User: The target is a DUF4365 domain-containing protein from Streptomyces: MSLNQDNRQGFYGEAFFQATVAAAGFTAQKQAEADLYLTDFDVGHPGPLGRLRYPKIGVQVKSSRNARLTQNDVRYKLKSKYYNELARPAHEWASPTFLVVVLVPKDPDDWMEVSADQLVLKDAAYWTCLHGQRQRQDLHPDTKVTLSVPRANLLTAEALRDMFDLADELRFQGQGVPVQ

The starting design is a 72-residue minibinder: SDTPYLFSLGDLIVPVKVRKDQKPIVVTLADGRTLEISVKDDVATARSGKDEKTYRLDEGSKPSEVKEKLAN

Predicted complex (target, then binder):
């Protein structure tokens, strides 16, 4: 008995993400009750970063073999009920939460290439933050909205630091502190 | 070399990593609006429909200072 292809894809996308987190020098803890929470991972920095010590961010990881890659963005469809939660202002969340979309080849046999010199995990992942975007309460909860994830936001080791920098800004932006 | 910015235009907040000398970045939002971000002379311009804000990309500076100027 083996995992069906959709479950295999989900686990692969999460492994892809976790490899990037480790390479960036951060920690990732898989949420044990992911079905009850929108956040798949708690990603942490060991020690101080920005204005906090030991900061954490949330990351929702999605994978797709059918996402459309344009010159400007990655197009990914998400049910409006989940979109509306991720789009809430950051201060309504315990931690700022980011979206990562992992693009995977259609054939699982092409997901990775292995040689004596390297392991290649294909194809690429992109990230964004939906906090503060306009709610789509006008849609039925099961209606999918098309998200646009900028191609400039490639998920690299550096991107993890970028997410923490933005999370730090989001945490303190809404407290009435003047913009520097 | 690239710095991610939170572009705020009205109720719109989108993190976009920008660099100098790039083509405009166009992001289509879930409500159908588009956000176009372009960079010239260390100034990023975020545009959506008739709304526009500029952000200075100085070394070590925070672009949010420009957001308040446009909100007057």

How does it sit on the target?

Expert: The predictions cannot place it reliably, so its contacts are unknown. None of these binders has been made or assayed, and all structures and outcomes are computed. Each mutant is built from and compared with the reference, the best design so far.

User: What happens on changing binder aspartate 11 to threonine and alanine 30 to tyrosine?

Expert: Both are loop residues with no known partners. The mutant ranks worse than the starting design. It also lacks a dependable pose, so contacts cannot explain the drop.

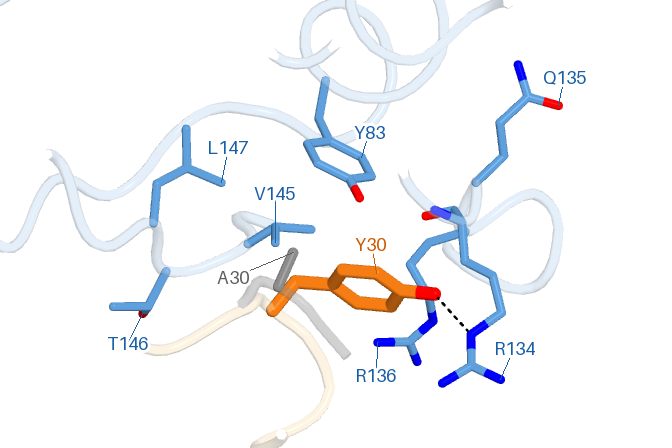
Alanine 30 to tyrosine near target Tyr83, Arg136 and Val145, with the old side chain gray, the new one orange and target residues blue. Dashes in these pictures mark polar contacts in a single prediction; the description keeps to bonds found in a majority of the models.

User: What about valine 27 to alanine with serine 64 to alanine?

Expert: Val27 lies in the binder's third strand and Ser64 in a loop. The pair underperforms in silico, and placement stays uncertain. Alanine generally suits strands less than valine does, which may contribute.

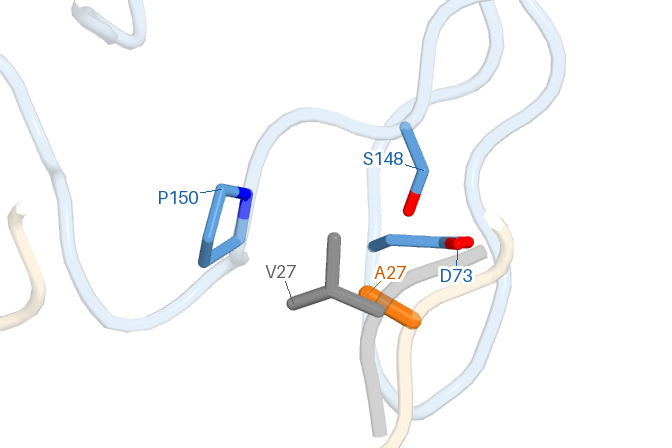
Valine 27 to alanine, with target Asp73, Ser148 and Pro150.

User: And leucine 6 to tyrosine?

Expert: Leu6 is in the binder's first strand, with no assignable contacts. The ranking is about the same, so the reference stays. An aromatic ring here does not settle the pose.

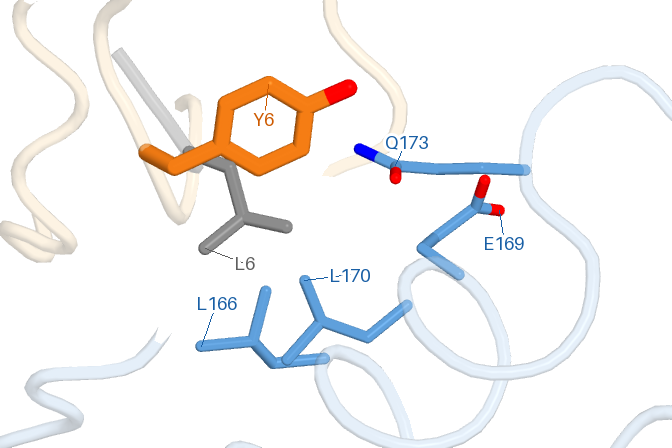
Leucine 6 to tyrosine, with target Leu166, Glu169 and Leu170.

User: Lysine 17 to histidine, together with threonine 28 to lysine?

Expert: These sit in the binder's second and third strands, respectively. The mutant ranks worse. A positive charge effectively moves between strands, but there is no trustworthy interface in which to interpret that.

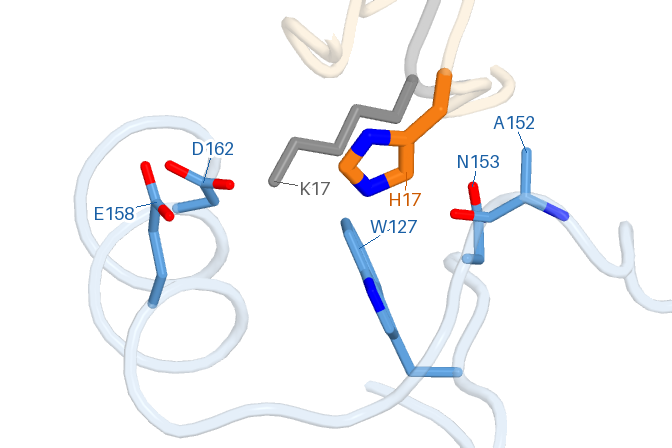
Lysine 17 to histidine, with target Asn153, Glu158 and Asp162.

User: How does proline 15 to aspartate fare?

Expert: Pro15 belongs to the binder's second strand, its partners unknown. The change underperforms in silico. The binder remains unplaced, so whether the added charge is responsible is unclear.

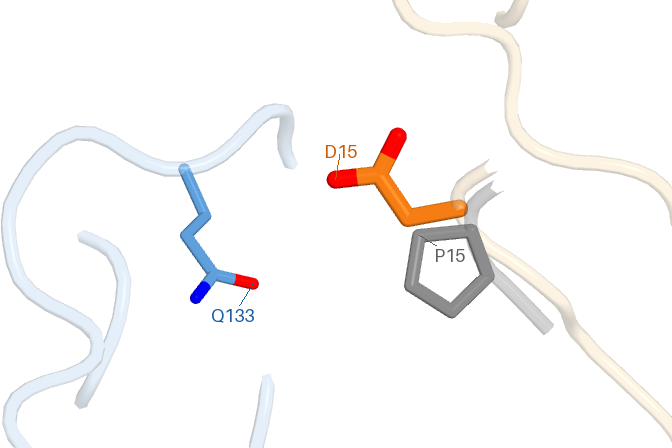
Proline 15 to aspartate near target Gln133, with the old binder laid onto the new pose.

User: Proline 4 to threonine and valine 16 to lysine?

Expert: Pro4 is in the binder's first strand and Val16 in its second. This mutant ranks worse, again with no reliable contacts to say why.

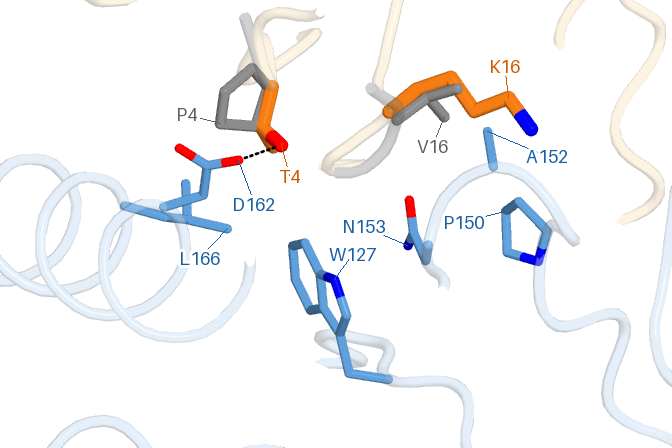
Proline 4 to threonine and valine 16 to lysine, with target Trp127, Pro150 and Asp162.

User: What about aspartate 11 to glutamate with serine 64 to glutamine?

Expert: Both changes lengthen polar side chains in binder loops. The ranking is essentially unchanged and the pose unresolved, so the starting design remains the reference.

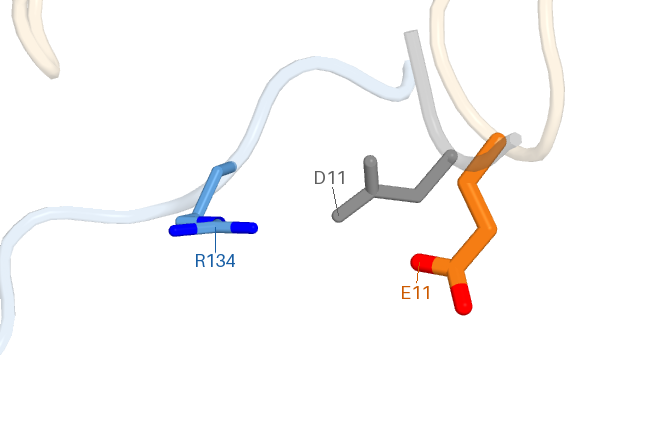
Aspartate 11 to glutamate, with target Arg134.

User: And proline 4 to alanine with leucine 29 to tyrosine?

Expert: These lie in the binder's first and third strands, with no established contacts. The mutant ranks far better and becomes the reference. It now has a defined pose, with binder Ala4 against target Trp127 and Asp162, and binder Tyr29 against target Gln133. Removing proline may regularize the strand, while tyrosine may offer a broader surface to the glutamine. Neither change appears alone, so the credit cannot be divided.

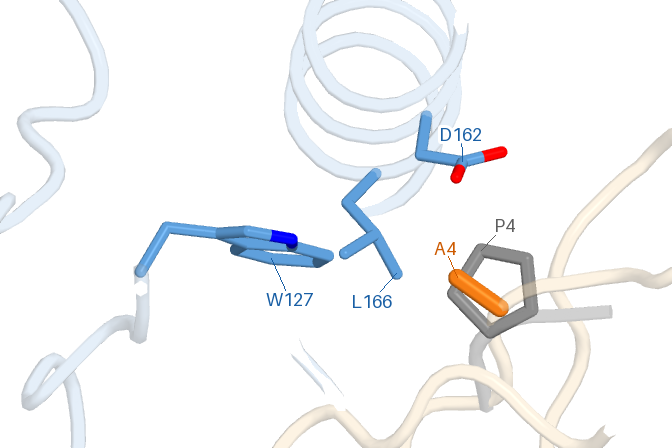
Proline 4 to alanine, with target Trp127, Asp162 and Leu166.

User: What does aspartate 2 to serine do?

Expert: Binder Asp2, in a loop, makes no consistent contact with the target. The mutant ranks about level and is not kept. Ser2 only grazes target Glu158, suggesting a peripheral position.

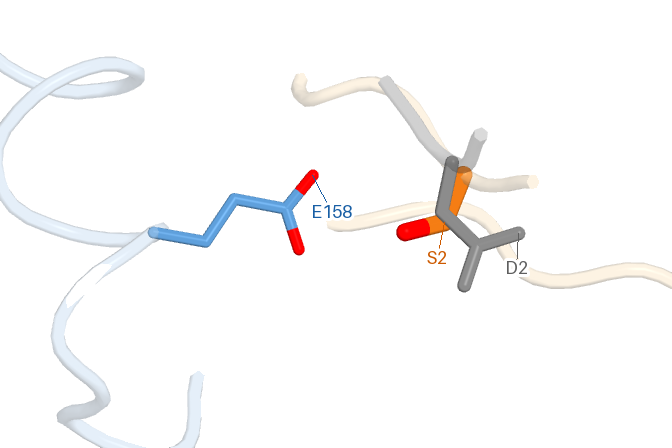
Aspartate 2 to serine, with target Glu158.

User: Proline 15 to methionine?

Expert: In the reference, binder Pro15 rests against target Trp127, Thr128, Cys129 and Leu166, and its backbone hydrogen-bonds to Asn153. The mutant outperforms in silico and is carried forward. Met15 keeps that bond and the contacts with target Cys129 and Leu166, trading Trp127 and Thr128 for Leu170. A long, flexible, nonpolar side chain plausibly reaches these helical leucines better.

Elsewhere, binder Ala4 gains target Leu166 and binder Ile25 gains target Ala152. The binder loses the backbone bond from Ile13 to target Gln133, along with packing from Val14 to target Pro150 and from Asp31 to target Arg136.

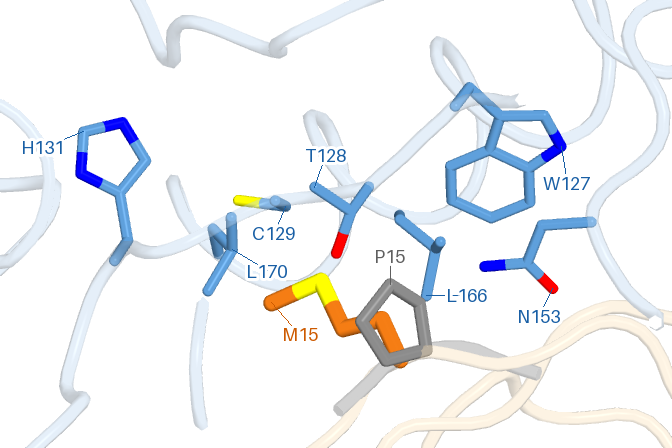
Proline 15 to methionine, with target Trp127, Cys129, Asn153, Leu166 and Leu170.

User: How about alanine 4 to isoleucine and leucine 6 to asparagine?

Expert: Binder Ala4 touches target Trp127, Asp162 and Leu166, while binder Leu6 just brushes target Leu166 and Leu170. The pair ranks worse and is dropped. Ile4 keeps the same partners, but Asn6 has no lasting contact. Binder Asp31 regains target Arg136, and binder Ser64 meets and hydrogen-bonds to target Glu169. A short polar side chain may suit the target's leucines poorly, though the extra bulk at position 4 could also matter.

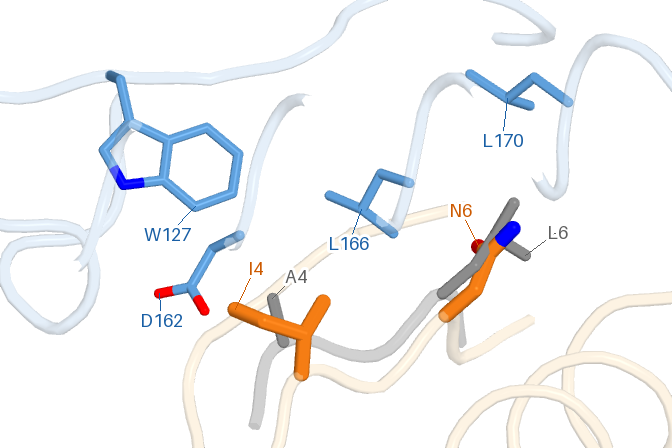
Alanine 4 to isoleucine and leucine 6 to asparagine, with target Trp127, Asp162, Leu166 and Leu170.

User: And leucine 6 to isoleucine with lysine 17 to arginine?

Expert: Binder Leu6 has only those glancing contacts. Binder Lys17 forms salt bridges with target Glu158 and Asp162, leans on the latter, and hydrogen-bonds through its backbone to target Asn153. This mutant ranks better and becomes the reference. Ile6 nestles against target Leu166, Glu169 and Leu170. Arg17 preserves the lysine's interactions and adds packing against target Glu158. Isoleucine's branched shape may fit the helix more closely, and arginine's broad charged group may span both acids better, but their effects are not separated.

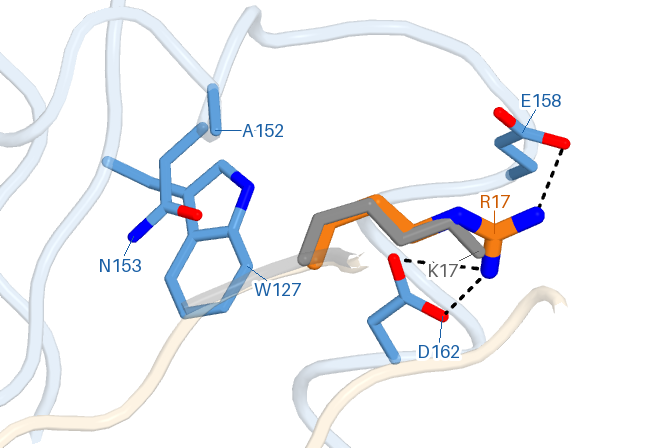
Lysine 17 to arginine, with target Asn153, Glu158 and Asp162.

User: What happens with aspartate 31 to leucine?

Expert: Binder Asp31, in a loop, makes a salt bridge with target Arg134 and lies against Arg136. The mutant underperforms by a wide margin in silico, and the reference stands. The binder can no longer be placed reliably. Leucine cannot pair with an arginine's charge, so the change probably removes an electrostatic anchor.

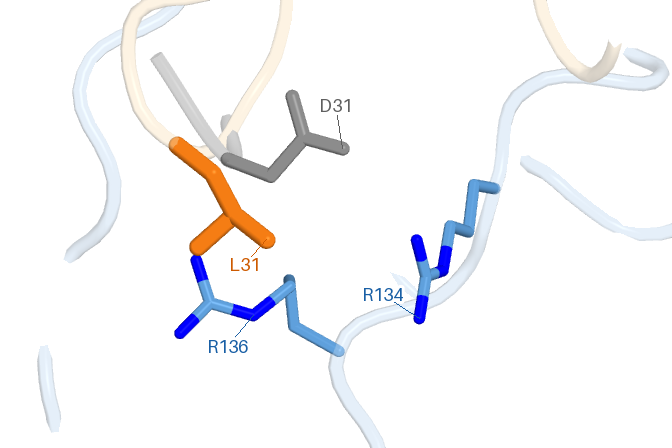
Aspartate 31 to leucine near target Arg134 and Arg136, with the mutant laid onto the earlier design's pose.

User: Aspartate 11 to asparagine and serine 61 to valine?

Expert: Both binder loop residues make only faint contact, Asp11 with target Gly132 and Arg134, and Ser61 with target Asp165, Leu166 and Glu169. The mutant ranks far worse and is discarded. Asn11 skims only target Gly132, Val61 has no steady partner, and binder Ser64 replaces Lys62 against target Glu169. Losing a negative charge near target Arg134 may hurt, but these small shifts do not fully explain so large a fall.

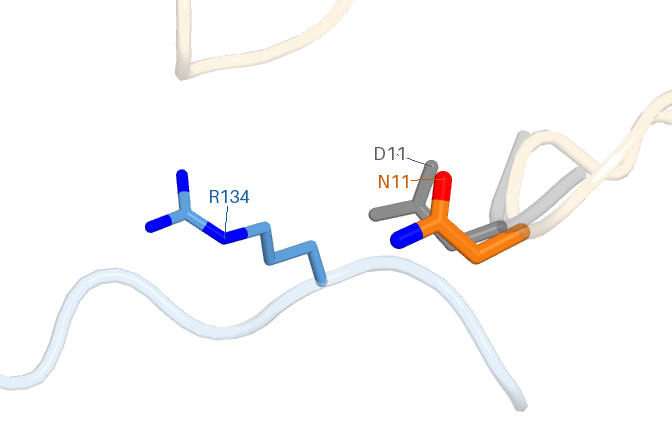
Aspartate 11 to asparagine, with target Arg134.

User: What about valine 14 to isoleucine and valine 16 to alanine?

Expert: In the binder's second strand, Val14 lightly touches target Pro150 and Val16 sits firmly against it. The ranking hardly moves, so the reference is retained. Ile14 now takes up the packing on that proline, Ala16 grazes target Trp127 and Asn153, and binder Val27 gains target Ser148. Bulk added at one position may offset bulk removed at the other.

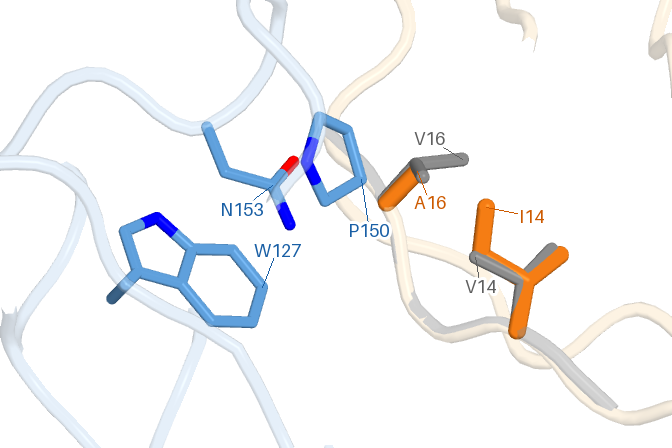
Valine 14 to isoleucine and valine 16 to alanine, with target Trp127, Pro150 and Asn153.

User: Which design is best overall?

Expert: The best is the current reference: SDTAYIFSLGDLIVMVRVRKDQKPIVVTYADGRTLEISVKDDVATARSGKDEKTYRLDEGSKPSEVKEKLAN

It carries proline 4 to alanine, leucine 6 to isoleucine, proline 15 to methionine, lysine 17 to arginine and leucine 29 to tyrosine. It ranks far better than the start, and its interface is predicted with confidence.

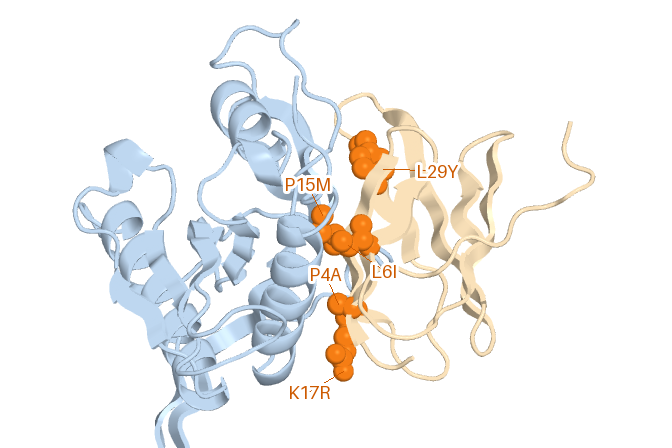
The final complex, with the target pale blue, the binder pale orange and side chains that differ from the start as orange spheres.

User: So what does this target want from a binder?

Expert: The predictions favor nonpolar side chains against target Leu166 and Leu170. Binder Met15 has the clearest support, while Ala4 and Ile6 each arrive alongside another change, as does Tyr29 against target Gln133. They also favor complementary charges: binder Arg17 at target Glu158 and Asp162, binder Arg19 at that same glutamate, and binder Asp31 beside target Arg134 and Arg136.

In the modelled interface, binder Val16 and Val27 cover target Pro150. Backbone hydrogen bonds link binder positions 15 and 17 to target Asn153, position 28 to target Ser148, and position 30 to target Arg136.

Above all, the predictions argue against replacing the acid at binder position 31 with a nonpolar residue like leucine, or combining Asn11 with Val61. They also disfavor pairing binder Ile4 with a polar Asn6, and prefer designs in which the strand prolines at positions 4 and 15 give way to alanine and methionine.